The target was a bacterial DUF4160 domain-containing protein.

Target sequence: MPTVQQIPGPYRLYFYSFDCTEPPHVHVQRERMVCKFWLDPLMLCDNHGFTPHELRKIRHLIERYNDHIMEAWYEHCGETPDYD

Starting nanobody, numbered sequentially along the chain: QVQLVETGGGLVQPGGSLRLSCTASGFLFRLYNMNWVRQAPGKGLEWLSLIGPRGKRTSYADSVKGRFTISRDNAKNTLYLQMNSLQPDDTAVYFCARGNPIELSGGTLLFSHWGQGTQVTVSS

Backbone model:
């Protein structure tokens, strides 16, 4: 599970290798709490344990770093012509 | 801030052609899927085409497949739609839209941003 580097704060943002057939998204983890966001449009997909307050913080974090996270997504899922 | 501006619409006779452009700013254009969507008078939004960030993956609605060609020029931050063999029922406002076409409950397509649109009218 590659981790998105250079994101400030206590969250690990990462991708699963088998997720590359889906629209761009990111998994977010802190301790035992995990959520999944679609990246564009930015939408919460799943949440396990985060409070609404913390989800708002995560949303703002993803908005601020959206281009960086999107670039990491395409680096992870491939830049071959077949994937785009 | 994210901005999308469509140009190239106008009046054209049936069988004619038009090329639409969409100039993007406020984000790294090369990282995002881009779409064309249209809205005919009194109708809902109709998704037409998608192109991937590198321009390699394209898809089309059946209604325009073979007649319309989506392309992009990442050096110019510009999305294009070449429309050929236009017919009166292609008359609509055409929008470019950023993002993946995510279908919500109830069938509504969600895009993160789109422009103000450009009018295409096909009439003799």

All structures and outcomes described here were computed predictions, and none was tested by experiment.

The first design combined Arg54Lys in CDR2 with Ile102Val in CDR3, and predicted binding was essentially unchanged. Lysine kept the packing and salt bridge that arginine had made with target Glu79. Valine still lay against target Pro41 and Met43 but no longer reached Trp38, while binder Leu31 gained contact with target Tyr74. The starting sequence remained the template, the best design so far and the basis for the next.

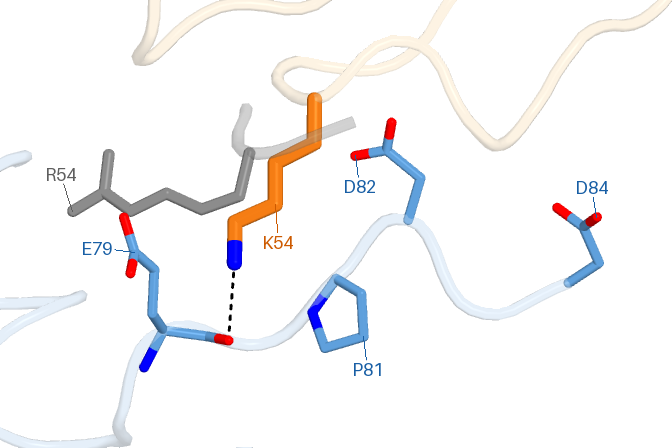
Arg54Lys beside target Glu79 and Asp82, with the old side chain in gray, the new one in orange and target residues in blue. Throughout, dashed lines are the polar contacts of just the one model drawn; a bond that most other predictions lack is treated as absent in the text.

Tyr32Arg in CDR1 and Phe111Met in CDR3 were together expected to enhance affinity. Tyr32 had packed against target Asp40 and Met70 and hydrogen-bonded to Asn66 and Asp67. Arginine preserved the packing and the bond to Asn66, and formed salt bridges with both aspartates. Residue 111 only grazed target Pro41 in either form, so charge pairing was the likelier explanation, although neither replacement was tried alone. Binder Gly99 lost a backbone hydrogen bond to target Asp40, and Ile102 lost contact with target Trp38. Both replacements entered the template.

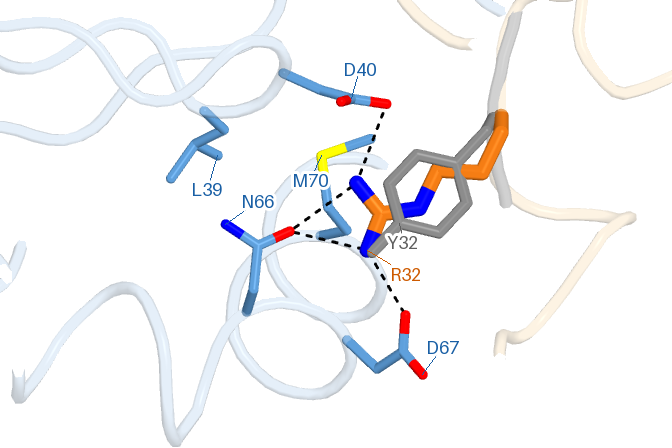
Tyr32Arg among target Asp40, Asn66, Asp67 and Met70.

Phe27Lys in CDR1 was predicted to be harmful. Neither side chain did more than brush target Asp67, but neighboring Leu28 lost its backbone hydrogen bond to that residue. The phenylalanine may have supported the shape of CDR1, and new CDR3 contacts with target Pro23 and Met43 apparently did not compensate.

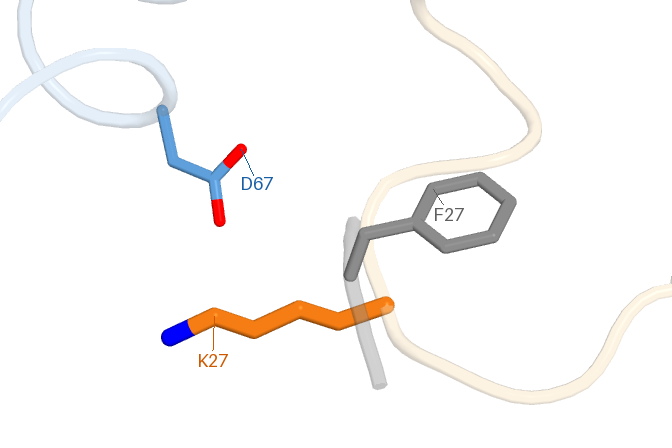
Phe27Lys near target Asp67.

With Arg32Trp, predicted binding was greatly reduced. The variant could not be placed reliably on the target, so its contacts were unknown. A bulky, neutral indole cannot reproduce arginine's salt bridges to target Asp40 and Asp67, and it may also have fitted poorly where tyrosine had been tolerated.

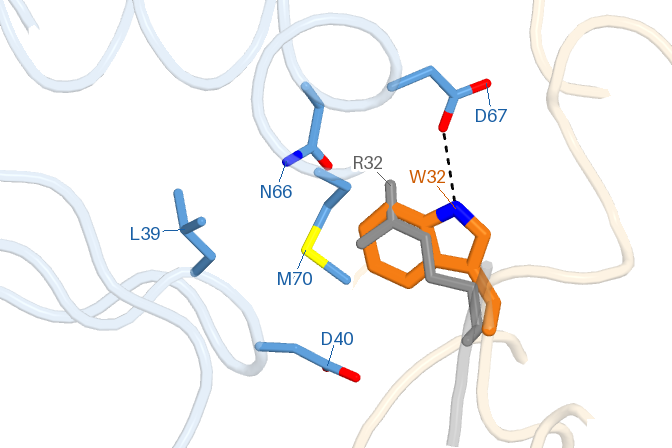
Arg32Trp with target Asp40, Asn66, Asp67 and Met70.

The design carrying Arg54Tyr in CDR2 and Gly99Tyr in CDR3 was expected to be a much weaker binder. In the template, Arg54 formed a salt bridge with target Glu79, and Gly99 sat at the edge of target Asp40. No dependable complex emerged for the variant. Loss of the charge, or crowding by a ring where there had been no side chain, could have been responsible.

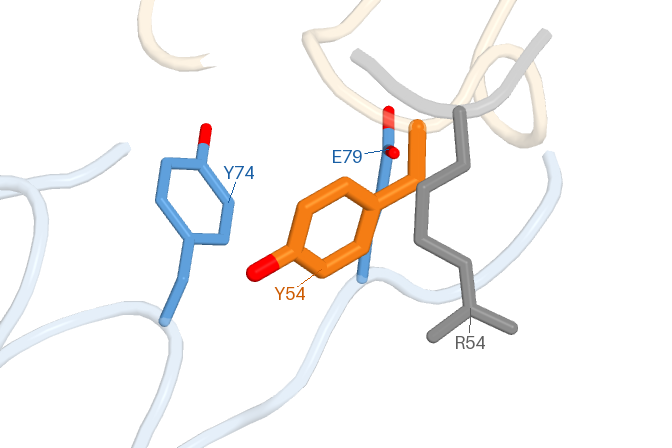
Arg54Tyr beside target Tyr74 and Glu79.

Pairing Leu31His in CDR1 with Arg57Tyr in CDR2 was predicted to diminish binding sharply. Leu31 had rested against target Glu71 and Tyr74, and Arg57 against target Pro81 and Asp82. The new arrangement was uncertain, but the pair made a hydrophobic contact residue more polar and removed a positive charge beside an acidic loop. Either change might have been costly.

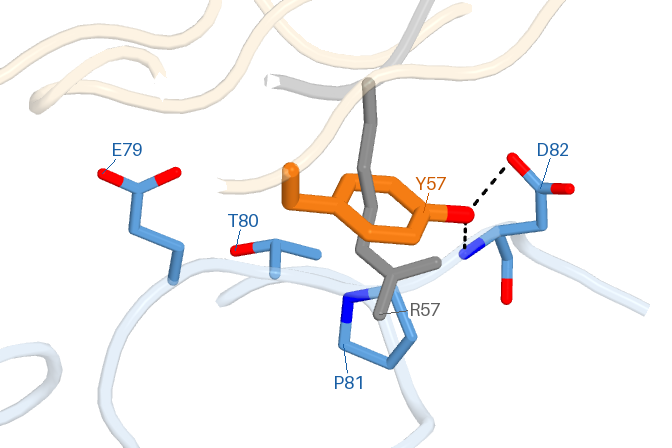
Arg57Tyr alongside target Glu79, Thr80, Pro81 and Asp82.

Ser112Asp in CDR3 was expected to reduce affinity substantially. The serine had hydrogen-bonded to target Asp40 and packed against Pro41. Although the variant had no trustworthy placement, exchanging a hydroxyl for a carboxylate probably turned that hydrogen bond into repulsion between like charges.

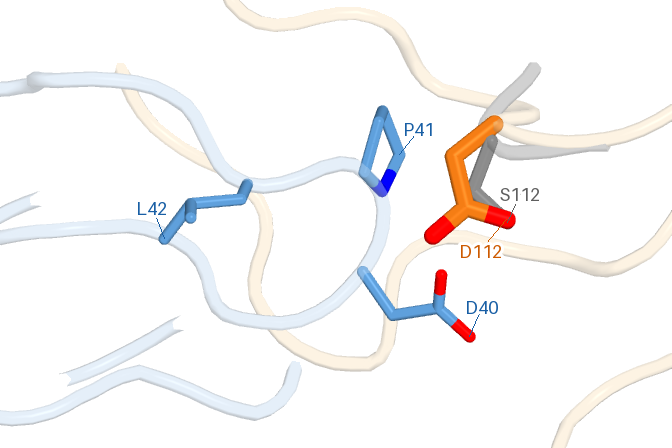
Ser112Asp laid onto the template's pose, near target Asp40, Pro41 and Leu42.

The adjacent CDR3 replacements Gly99His and Asn100Trp were predicted to be very harmful. This stretch had run close to target Asp40, with Asn100 hydrogen-bonding to that residue's backbone through both its own backbone and its side chain. Two larger residues may have prevented so close an approach, though the modelled complex was too uncertain to show this.

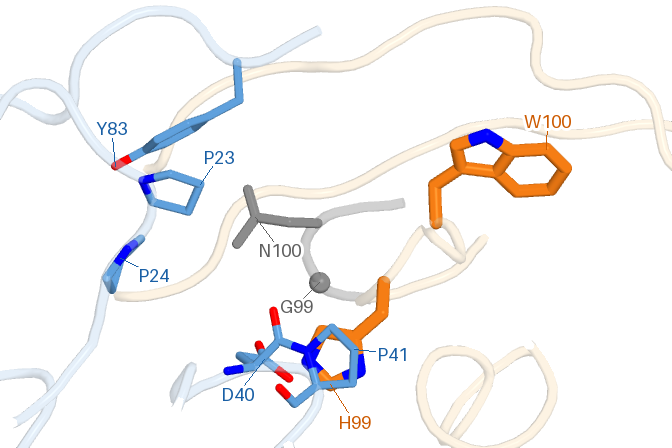
Gly99His and Asn100Trp superimposed on the template's pose, with target Pro23, Asp40 and Pro41.

Ile102Trp, also in CDR3, improved predicted binding. Isoleucine had touched target Pro41 and Met43, whereas tryptophan retained these contacts and extended to Pro23 and Trp38. Its broad ring system presumably covered this nonpolar patch more completely. Binder Asn100 also came to rest against target Pro23, while Leu28 lost its backbone hydrogen bond to target Asp67. This design became the template.

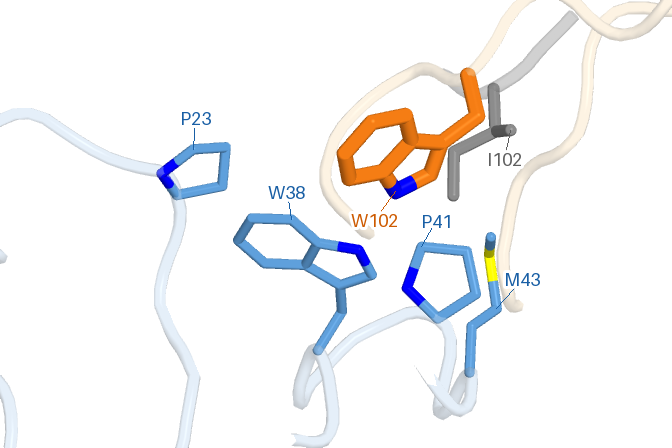
Ile102Trp with target Pro23, Trp38, Pro41 and Met43.

Asn33Pro in CDR1 was expected to give a far weaker binder. Asn33 had made only glancing contact with target Tyr74, and the variant's position was unresolved, so the contacts did not explain the result. Proline restricts the backbone and lacks an amide hydrogen, and it may have distorted the segment carrying Arg32.

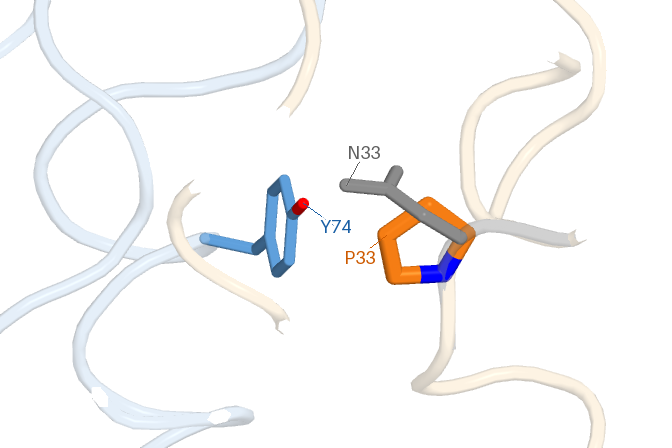
Asn33Pro laid onto the template's pose, beside target Tyr74.

Together, Leu28Lys in CDR1 and Glu103Ile in CDR3 were predicted to boost binding. Direct contacts offered little explanation: residue 28 lay against target Asp67 before and after, and residue 103 had no consistent partner in either form. Adding a lysine and removing a glutamate both made the binder more positive, which plausibly suited this acidic surface. Both replacements were carried forward in the template.

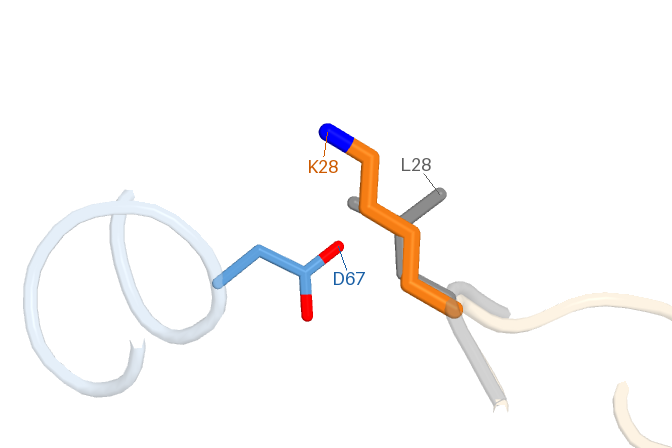
Leu28Lys next to target Asp67.

When Gly52Asn and Lys56Gly were introduced into CDR2, predicted binding was markedly reduced. Asn52 gained packing and a hydrogen bond with target Glu79, which Gly52 had scarcely reached. However, binder residues 56 and 57 both lost their packing and backbone hydrogen bonds with that glutamate. These losses seemed to outweigh the gains, which included a salt bridge from Lys28 to target Glu71, but could not be assigned to either replacement alone.

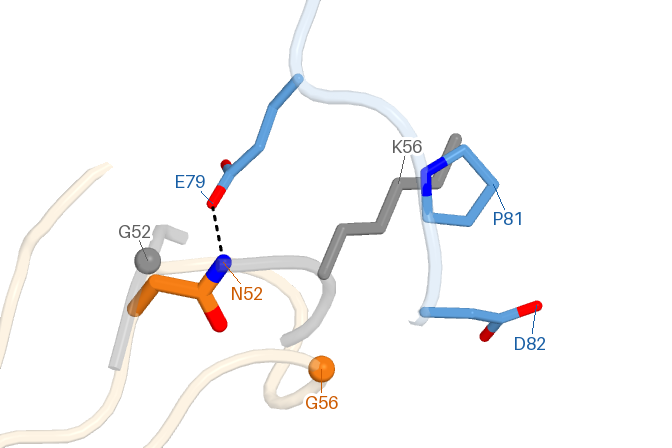
Gly52Asn and Lys56Gly near target Glu79, Pro81 and Asp82.

Leu31Tyr in CDR1 with Gly52Lys in CDR2 was expected to reduce affinity. Leu31 had contacted target Asp67 and Glu71, whereas tyrosine contacted Glu71 and Tyr74, and Lys52 reached target Asp84. The salt bridge to target Glu71 passed from binder Arg30 to Lys28, and Lys56 lost its hold on target Glu79. As in the preceding design, a side chain at position 52 accompanied lost contacts at 56, suggesting that glycine suited this loop.

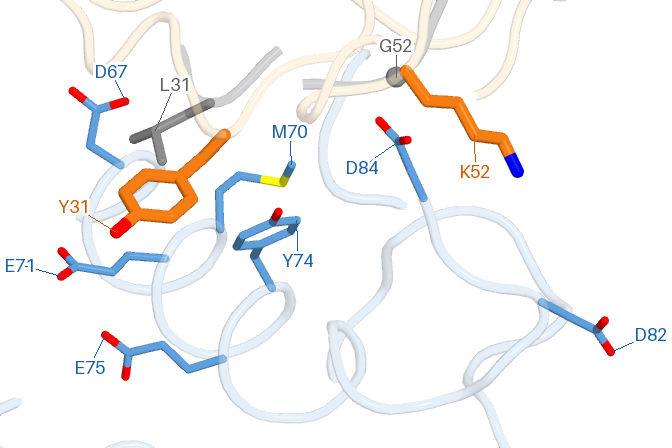
Leu31Tyr and Gly52Lys with target Asp67, Glu71, Tyr74 and Asp84.

Arg98Phe, at the base of CDR3, was predicted to be strongly harmful. Arginine had formed a salt bridge with target Asp40, which a phenyl ring cannot do. No reliable binding geometry was obtained, but the result suggested that this charge pair mattered even with Arg32 available to the same aspartate.

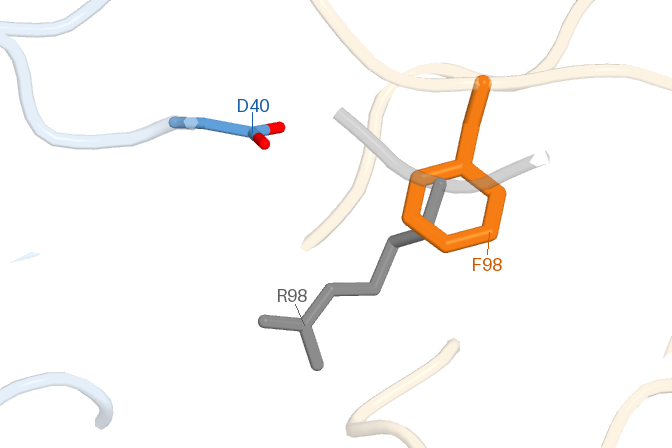
Arg98Phe beside target Asp40.

A design with Asn100Pro and Trp102Val in CDR3 was expected to bind much more weakly. Proline packed against target Pro23, Asp40 and Pro41 but lacked the backbone hydrogen bond that Asn100 had made with Asp40. Valine made no lasting contact with the patch that tryptophan had covered. Because valine had been tolerated in the first design, its disengagement here may partly have reflected reshaping of the loop by proline.

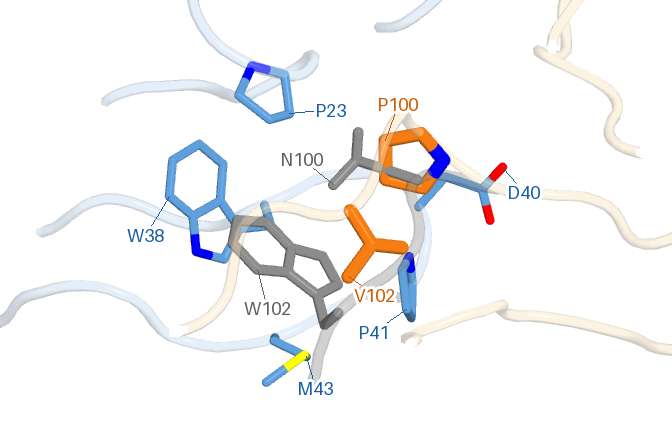
Asn100Pro and Trp102Val among target Pro23, Trp38, Asp40, Pro41 and Met43.

Arg57Thr in CDR2 was predicted to diminish binding greatly. Arg57 had packed against target Glu79, made a backbone hydrogen bond with it and formed a salt bridge with Asp82. Threonine merely skimmed target Glu79, Thr80 and Pro81, and binder Lys56 also lost its packing on Glu79, although Arg54 gained some. Both the reach and the charge of arginine probably mattered here.

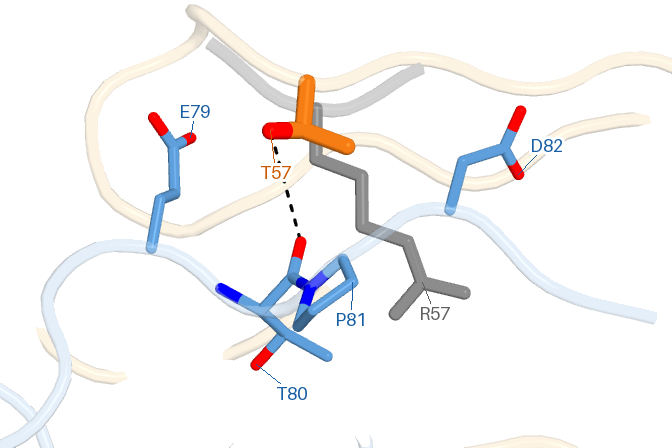
Arg57Thr alongside target Glu79, Thr80, Pro81 and Asp82.

The best design overall was the template carrying Leu28Lys, Tyr32Arg, Ile102Trp, Glu103Ile and Phe111Met. It was expected to be a much stronger binder than the starting nanobody, and its interface was modelled with confidence.

Final sequence: QVQLVETGGGLVQPGGSLRLSCTASGFKFRLRNMNWVRQAPGKGLEWLSLIGPRGKRTSYADSVKGRFTISRDNAKNTLYLQMNSLQPDDTAVYFCARGNPWILSGGTLLMSHWGQGTQVTVSS

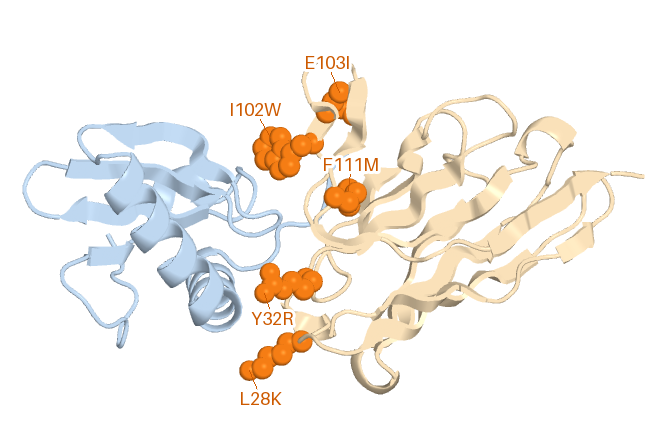
The whole final complex, with the target in pale blue, the binder in pale orange and side chains that differ from the start as orange spheres.

The predictions favored a binder that met this target's acidic residues with long, positively charged side chains. Arg32 bridged target Asp40 and Asp67, Arg98 also paired with Asp40, and Arg30 paired with target Glu71. In CDR2, Arg54, Lys56 and Arg57 gathered around target Glu79, with Arg57 reaching Asp82, and lysine appeared acceptable at position 54. Close to target Asp40, the preference was for small, neutral residues: Gly99 and the hydrogen-bonding Asn100 and Ser112. The target's nonpolar patch of Pro23, Trp38, Pro41 and Met43 was best served by a large aromatic residue, tryptophan, at binder position 102.

The predictions disfavored an acid at binder position 112, lysine at 27, proline at 33, and the neutral substitutes tried for arginine at 32, 57 and 98. On the less certain evidence of paired replacements, they also favored keeping Leu31, Gly52 and Lys56, and avoiding bulky rings at 99 and 100 or proline at 100.